Nanobody Replacements at an Acetyltransferase Surface

The target is a Hyphomicrobiales acetyltransferase, a ribosomal protein N-acetylase: MSIELRDASLSDLAGCHRCLDDVAREGRWLSRLGAPPLERYTAFVAGLREANAPQVVAVDREVVGWCDIAPDASPVRAHVGSLGMGLIASHRGQGLGQRLLTLALERARQRGLERIELSVLHDNAPARALYERLGFQIEGRRRRDWKRDGLYRDSILMALDLGAG

The starting binder is a nanobody: QVQLVESGGGLVQAGGSLRLSCAASGATSSINRVTWFRQAPGKEREFVAAVNLRTGRSTYLPSVKGRFTISRDNAKNTVYLQMSSLKPEDTAVYYCGGFSRGRNVRFYDIGYWGQGTQVTVSS

Predicted complex (target, then binder):
């Protein structure tokens, strides 16, 4: 098994987009049901690179997972990053998510971010367990934040305090 | 609403130069990044360059870095793509897109598009 964990480059754009789309289309793990159109995703990635933001990938011949932390655009929230991550099904349950998240958080500290936020679907137990293990604390719950086919799911708001810079 | 209009395309010999313009009008304060894409016949749309309208910072596709320069004229609400040392493989329709970041969604920028301008590079 030769899974590489590294900073993303622009050559990873298509692979990351496919990976995000694959995870989202499962309809279980992310609030999205598919990746944004490639052009919108590309604009997001260009913004991450411009901001020197953490974006790390797991690669097993192709991209199998990602973790990014987007710094907030507001001057009064410049110390805050918003986290998103995922792994394709074949690569879950092997500790890879923790390795990805750990690397991304290291990059966030190096970038000078002080607080990392995320939201996670209430019934995404594996992700919640991972975030708790890495020190994220629950800060709130948005009830009925998600609806599909008459079924509701809540979003759990979590954050990690990396300390003052 | 934001309206984007591309211009400056045309036919040029290999090694030549062109400057594309992306003129923005309307609620232009609602966009904070302009991105150039291109699409060659039979291929998927490809990222070329982007500029942050507030900071002026730019990002480039590696294959065009050093040959293309993206810039903004704030007074004219216009973004330029200066293309130099053009190659036949740069032949494509070039589109500009205007984007903003919504705090509620991590990936969604609100997107506005121009109609495209044809660039053809002959050998």
């Amino acid at each position: 098994m030769s899974i590489e964990l590294r900073d993303a480059s622009l050559s990873d754009l298509a692979g990351c987009h496919r990976c995000l789309d694959d995870v989202a289309r499962e309809g279980r793990w992310l609030s999205r049901l598919g990746a944004p159109p490639l052009e919108r995703y590309t604009a997001f990635v260009a913004g991450l690179r411009e901001a020197n933001a953490p974006q790390v990938v797991a690669v097993d011949r192709e991209v199998v997972g990602w973790c990014d932390i987007a710094p907030d655009a507001s001057p009064v929230r410049a110390h805050v990053g918003s986290l998103g991550m995922g792994l394709i099904a074949s690569h879950r349950g092997q500790g890879l998510g923790q390795r990805l998240l750990t690397l991304a958080l290291e990059r966030a500290r190096q970038r000078g971010l002080e607080r990392i936020e995320l939201s996670v679907l209430h019934d995404n137990a594996p992700a919640r367990a991972l975030y708790e293990r890495l020190g994220f604390q629950i800060e709130g719950r948005r009830r009925r934040d998600w609806k599909r086919d008459g079924l509701y799911r809540d979003s759990i708001l979590m954050a990690l305090d990396l300390g003052a810079g | 609403q934001v309206q984007l209009v591309e211009s400056g395309g045309g036919l040029v010999q290999a090694g030549g130069s062109l400057r594309l313009s992306c003129a923005a009008s309307g609620a232009t304060s609602s966009i904070n990044r302009v991105t150039w894409f291109r699409q060659a016949p039979g291929k998927e749309r490809e990222f070329v360059a982007a500029v942050n309208l507030r900071t002026g910072r730019s990002t480039y596709l590696p294959s065009v870095k050093g040959r293309f320069t993206i810039s903004r004229d704030n007074a004219k609400n216009t973004v330029y793509l200066q293309m130099s040392s053009l190659k036949p493989e740069d032949t494509a329709v070039y589109y500009c897109g205007g984007f903003s970041r919504g705090r509620n969604v991590r990936f969604y920028d609100i997107g506005y598009w121009g109609q495209g301008t044809q660039v053809t590079v002959s050998s």

The site centers on a helical stretch of the target from Glu39 to Glu50, along with Leu10, Leu20, loop residues Arg32 and Pro36, and strands bearing Asp68 and Ser82. The nanobody meets it with its framework and its CDR loops. Numbering is sequential along each chain and follows no antibody scheme. All structures and binding changes here are computed, and none has been checked by experiment.

Each mutant is built on and compared with the baseline, the best design so far. Replacements are always in the binder.

What does Phe107Trp in CDR3 do?

Prediction: The mutant is a poorer predicted binder. Phe107 nestles among target Leu20, Arg32, Pro36, Tyr41 and Phe44. Tryptophan may be too large for this mostly nonpolar pocket, but the mutant cannot be placed reliably, so its contacts are unknown. Phe107 stays.

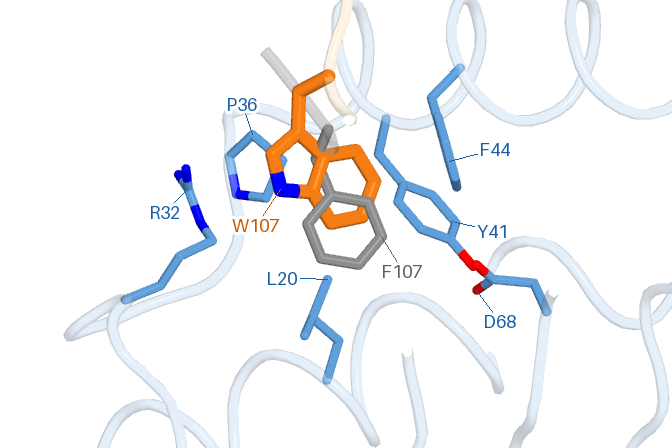
Phe107Trp, with the old side chain gray, the new one orange, and target Leu20, Arg32, Pro36, Tyr41, Phe44 and Asp68 blue. Dashes in these pictures mark polar contacts in a single prediction; some don't hold up in repeat predictions, and the text doesn't count them.

How does Arg106Gly, one position earlier, fare?

Prediction: It is predicted to destabilize the complex. Arg106 forms a salt bridge with target Asp68 and a hydrogen bond to the backbone of target Ser82. The mutant's pose is uncertain, but glycine has no side chain to reach these strands and may also loosen the loop. The baseline stands.

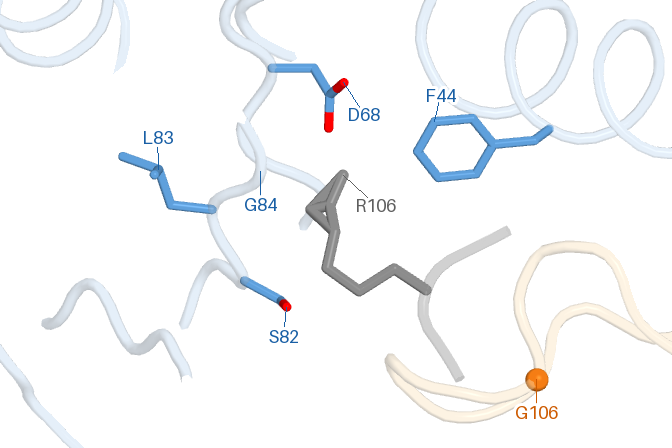
Arg106Gly laid onto the baseline pose, near target Phe44, Asp68 and Ser82.

What follows from Asn32Asp in CDR1 together with Arg103Lys, Val105Asp and Asp109Glu in CDR3?

Prediction: Predicted binding is much stronger, and this mutant becomes the baseline. Val105 has no lasting contact, whereas Asp105 forms salt bridges with target Arg32 and Arg40. Binder positions 32 and 103 make no stable contact before or after. Glu109 only grazes target Arg40, giving up the backbone hydrogen bond of Asp109, and binder Arg101 loses its bond to the backbone of target Pro71. Placing an acid beside the target's arginines plausibly helps, though no replacement is tested alone.

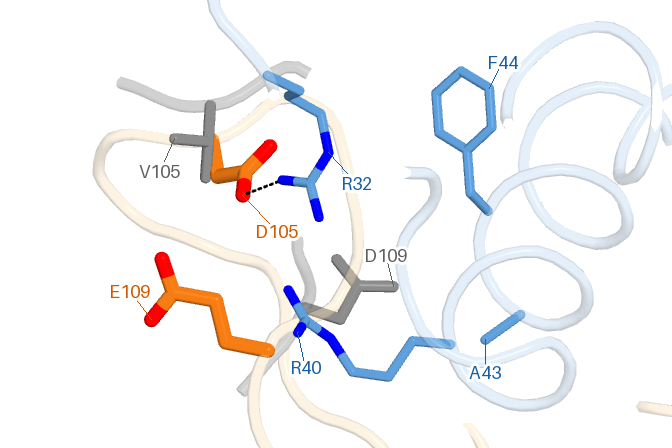
Val105Asp and Asp109Glu with target Arg32, Arg40, Ala43 and Phe44.

What is the effect of Gly111Asp in CDR3?

Prediction: It is predicted to stabilize the complex greatly and is carried forward. Glycine makes no persistent contact, while aspartate lies against target Arg40 and forms a salt bridge with it, the likely source of the gain. Binder Asp105 gives up its own bridge to that arginine. Among other shifts, binder Phe99 gains contact with target Arg40, and binder Thr59 settles against target Ala46 and hydrogen bonds to its backbone.

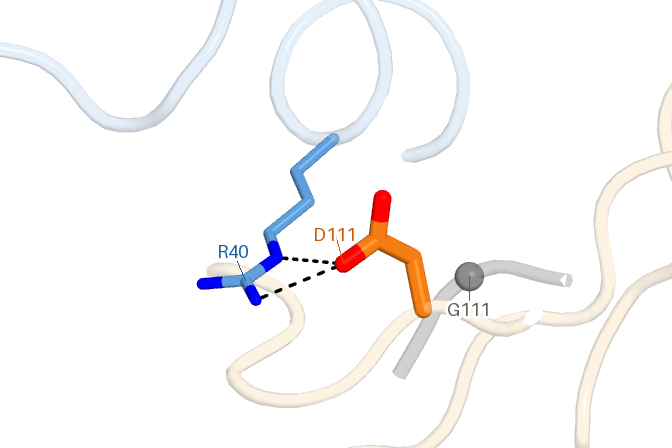
Gly111Asp beside target Arg40.

How do Ser58Asp and Thr59Asn in CDR2 combine with Tyr108Thr and Asp111Glu in CDR3?

Prediction: The result is a far poorer predicted binder, and the baseline is kept. In the baseline, Ser58 only brushes target Glu50, Thr59 rests on target Ala46 and Arg49, Tyr108 covers target Arg40, Ala43 and Phe44, and Asp111 pairs with target Arg40. The mutant has no dependable pose. Losing the aromatic ring or lengthening the acid could matter, but the four effects cannot be separated.

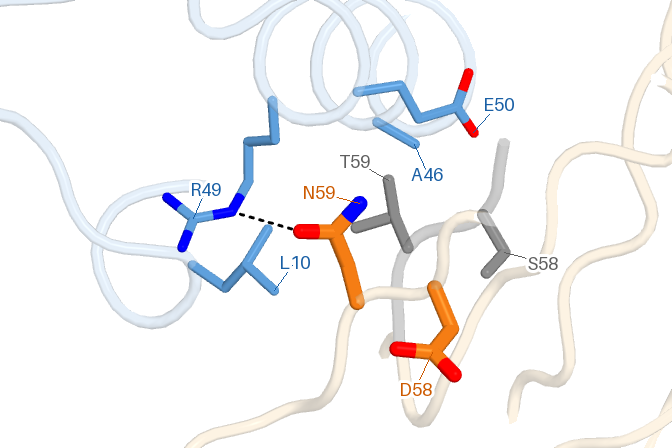
Thr59Asn and Ser58Asp with target Leu10, Ala46, Arg49 and Glu50.

What happens with Thr35Leu in CDR1, Ala50Trp in CDR2, and Phe107Val and Ile110Trp in CDR3?

Prediction: Predicted binding is much weaker, so none is adopted. Leu35 and Trp50 touch more than their predecessors: the leucine meets target Thr42 and Ala43, and the tryptophan meets target Leu10, Ala46 and Arg49 and hydrogen bonds to target Glu50. Binder position 110 stays at the fringe of target Arg40. Val107, however, loses the pocket contacts of phenylalanine, and binder Phe47 and Thr59 come away from target Ala46. A vacated pocket or crowding near Trp50 may outweigh the added contacts.

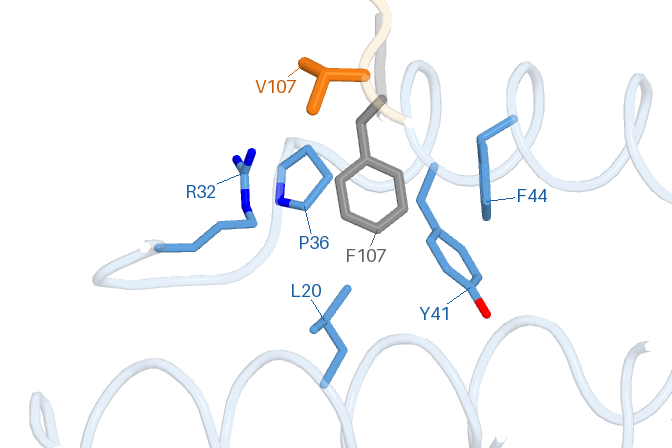
Phe107Val among target Leu20, Arg32, Pro36, Tyr41 and Phe44.

What about Asn52His and Thr59Trp in CDR2 with Glu109Tyr and Asp111Arg in CDR3?

Prediction: The set is predicted to destabilize the complex severely and is dropped. Asn52 barely reaches target Glu50 in this baseline, while Thr59 bonds to the backbone of target Ala46, and Glu109 and Asp111 engage target Arg40. No trustworthy pose emerges. Arg111 might repel the target arginine, and Trp59 might crowd the helix, but neither cause is isolated.

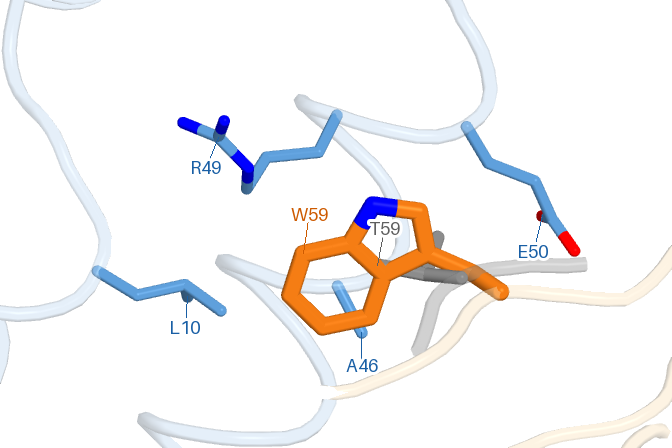
Thr59Trp with target Leu10, Ala46, Arg49 and Glu50.

What does Ser58Thr in CDR2 do?

Prediction: Predicted binding is weaker, and serine remains. Ser58 has a glancing contact with target Glu50, and threonine, with its added methyl group, has no consistent contact. So small a difference does not explain the result.

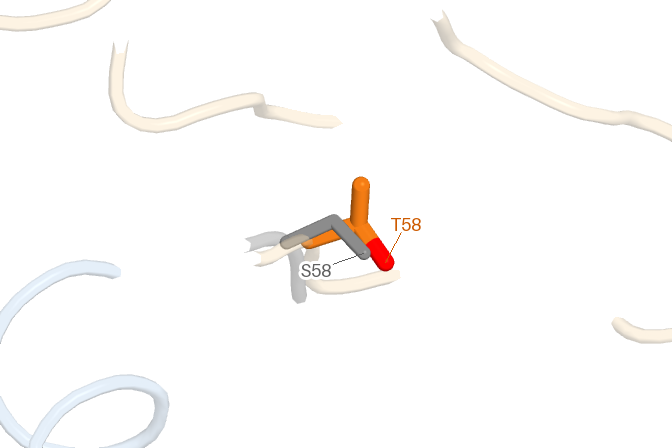
Ser58Thr, with no target residue close enough to be drawn.

How does Arg57Gly in CDR2 fare?

Prediction: This mutant is a better predicted binder and becomes the baseline. Arg57 leans on target Glu50, which glycine hardly touches, and binder Arg33 also loses contact with target Ala43. The contacts do not account for the gain, although glycine may let the loop adopt a more comfortable shape.

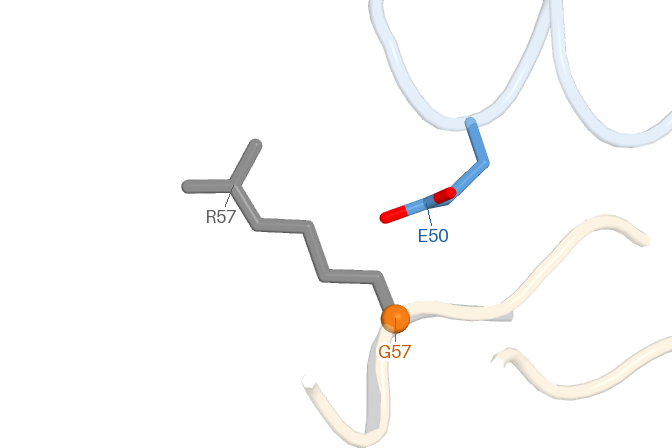
Arg57Gly near target Glu50.

What follows from Asn52Ile in the same loop?

Prediction: It gives a much poorer predicted binder and is set aside. In the current baseline, Asn52 hydrogen bonds to target Glu50. Isoleucine touches the glutamate, but its side chain cannot donate a hydrogen bond. The salt bridge from binder Arg33 and the hydrogen bond from binder Thr55 to that glutamate also disappear, suggesting that a nonpolar group upsets the whole polar network.

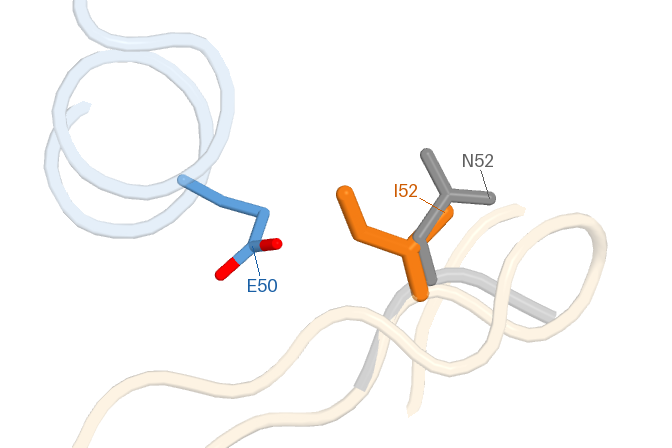
Asn52Ile beside target Glu50.

What does Ser58Thr do now that its neighbor is Gly57?

Prediction: Predicted binding is essentially unchanged, and the baseline keeps serine. Both side chains only skim target Glu50. The earlier penalty does not recur, so the effect of this replacement may depend on the surrounding loop.

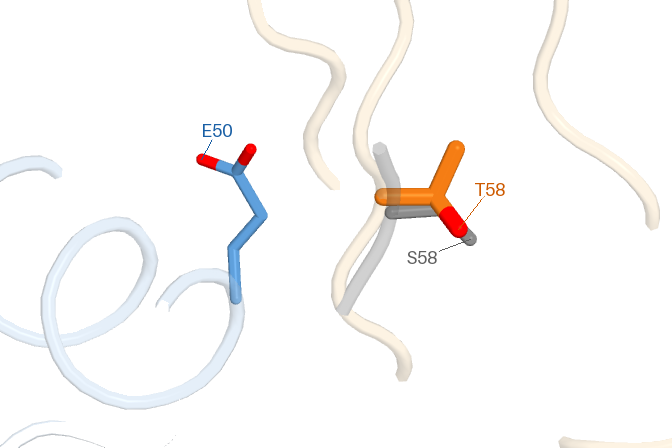
Ser58Thr near target Glu50.

How does Ser58Phe in CDR2 combine with Phe99Tyr, Arg106Tyr and Tyr108Phe in CDR3?

Prediction: Together they are predicted to destabilize the complex greatly, leaving the baseline as it is. Ser58 is peripheral, Phe99 and Tyr108 lie along the target helix around Arg40 and Ala43, and Arg106 engages target Asp68 and Ser82. The mutant's placement is unresolved. Tyr106 cannot form a salt bridge, which fits the Arg106Gly result, but the other replacements may share responsibility.

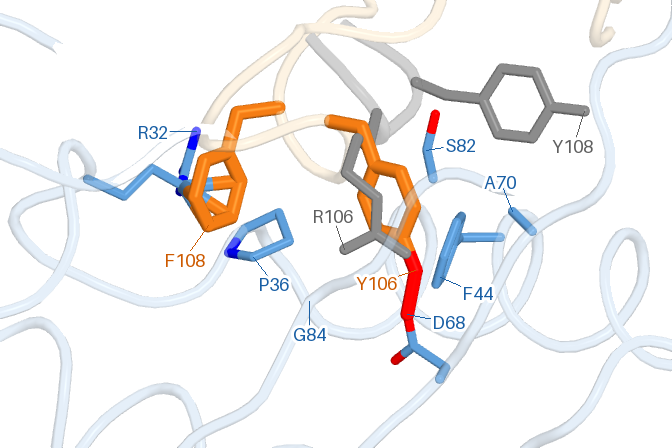
Arg106Tyr and Tyr108Phe with target Arg32, Pro36, Phe44, Asp68 and Ser82.

What is the effect of Asp111Gly in CDR3?

Prediction: Predicted binding is far weaker, so aspartate stays. Glycine forfeits the salt bridge and nearly all contact with target Arg40, and binder Arg106 sits less closely against target Ser82. This reversal agrees with the earlier gain from Gly111Asp.

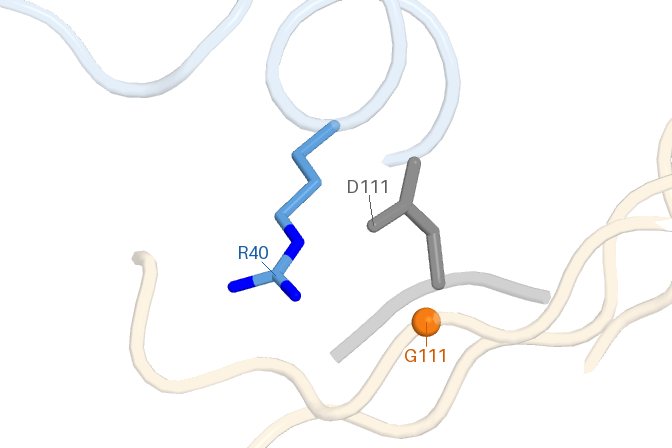
Asp111Gly beside target Arg40.

How does Asp111Gln fare?

Prediction: The mutant is a far poorer predicted binder and is not kept. Glutamine still lies against target Arg40, but its neutral amide makes no salt bridge. Binder Tyr108 gains a backbone hydrogen bond to that arginine, while binder Asn52, Phe99 and Arg106 lose contacts with target Glu50, Glu39 and Ser82, respectively. Filling the space is apparently insufficient without the negative charge.

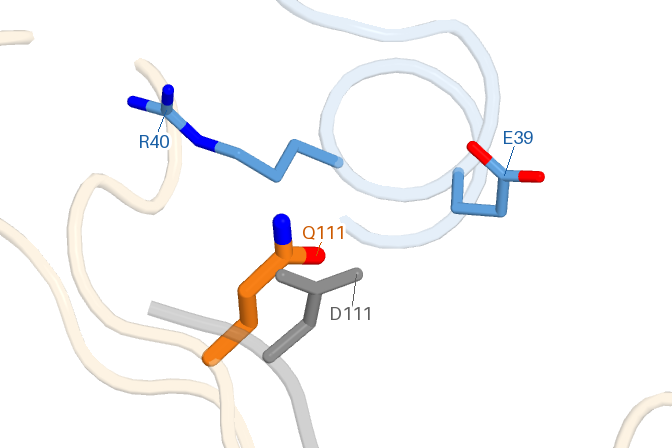
Asp111Gln with target Glu39 and Arg40.

What happens with Glu109Arg in CDR3?

Prediction: Predicted binding is about the same, and the baseline retains glutamate. Glu109 here has a salt bridge with target Arg32 and a backbone hydrogen bond to target Arg40. Arginine keeps the backbone bond, which needs no particular side chain. The bridges to target Arg32 from binder positions 109 and 105 both vanish, suggesting that they contribute little.

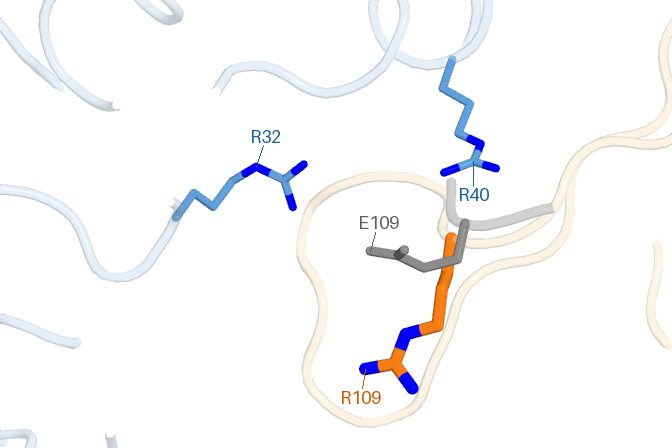
Glu109Arg with target Arg32 and Arg40.

What does Phe99Asn in CDR3 do?

Prediction: It is predicted to destabilize the complex severely, and phenylalanine stays. Its ring spreads over target Glu39, Arg40 and Ala43. The smaller, polar asparagine probably cannot cover the alanine and the nonpolar stems of the charged residues, though the mutant yields no reliable pose to check.

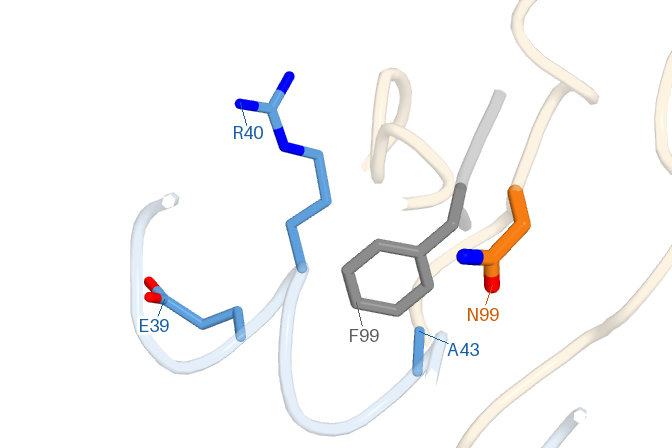
Phe99Asn with target Glu39, Arg40 and Ala43.

The best design overall carries Asn32Asp, Arg57Gly, Arg103Lys, Val105Asp, Asp109Glu and Gly111Asp. It is a far better predicted binder than the starting nanobody, with a confidently modelled interface: QVQLVESGGGLVQAGGSLRLSCAASGATSSIDRVTWFRQAPGKEREFVAAVNLRTGGSTYLPSVKGRFTISRDNAKNTVYLQMSSLKPEDTAVYYCGGFSRGKNDRFYEIDYWGQGTQVTVSS

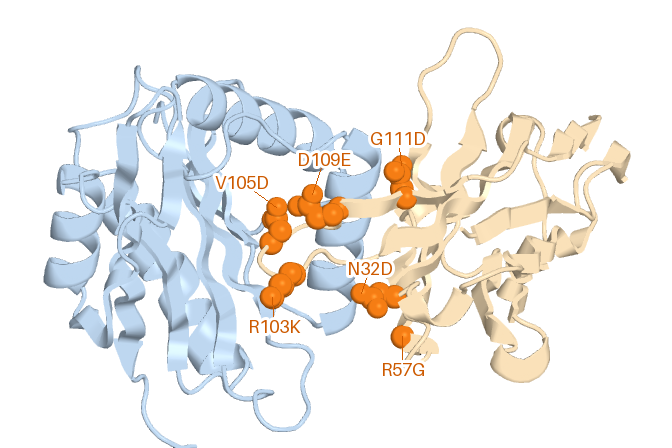
The final complex, with the target pale blue, the binder pale orange, and side chains that differ from the start as orange spheres.

Against this target, the predictions favor a CDR3 that combines matched charges with aromatic cover. The clearest preference is binder Asp111 opposite target Arg40. They also favor binder Phe99 on the target helix, Phe107 in the pocket by target Tyr41 and Phe44, and Arg106 reaching target Asp68 and Ser82. Binder Tyr108, Thr59 and Asp105 make contacts too, but are changed only in combinations, and the framework contacts of Phe37, Phe47 and Trp113 are untested.

Around target Glu50, the predictions favor polar partners, supplied by binder Arg33, Asn52 and Thr55, with glycine preferred to arginine at binder position 57. Binder position 109 tolerates either charge. The binder changes they disfavor are a neutral residue at 111, a nonpolar one at 52, a small polar one at 99, loss of the arginine at 106, and a larger ring, or possibly a smaller side chain, at 107.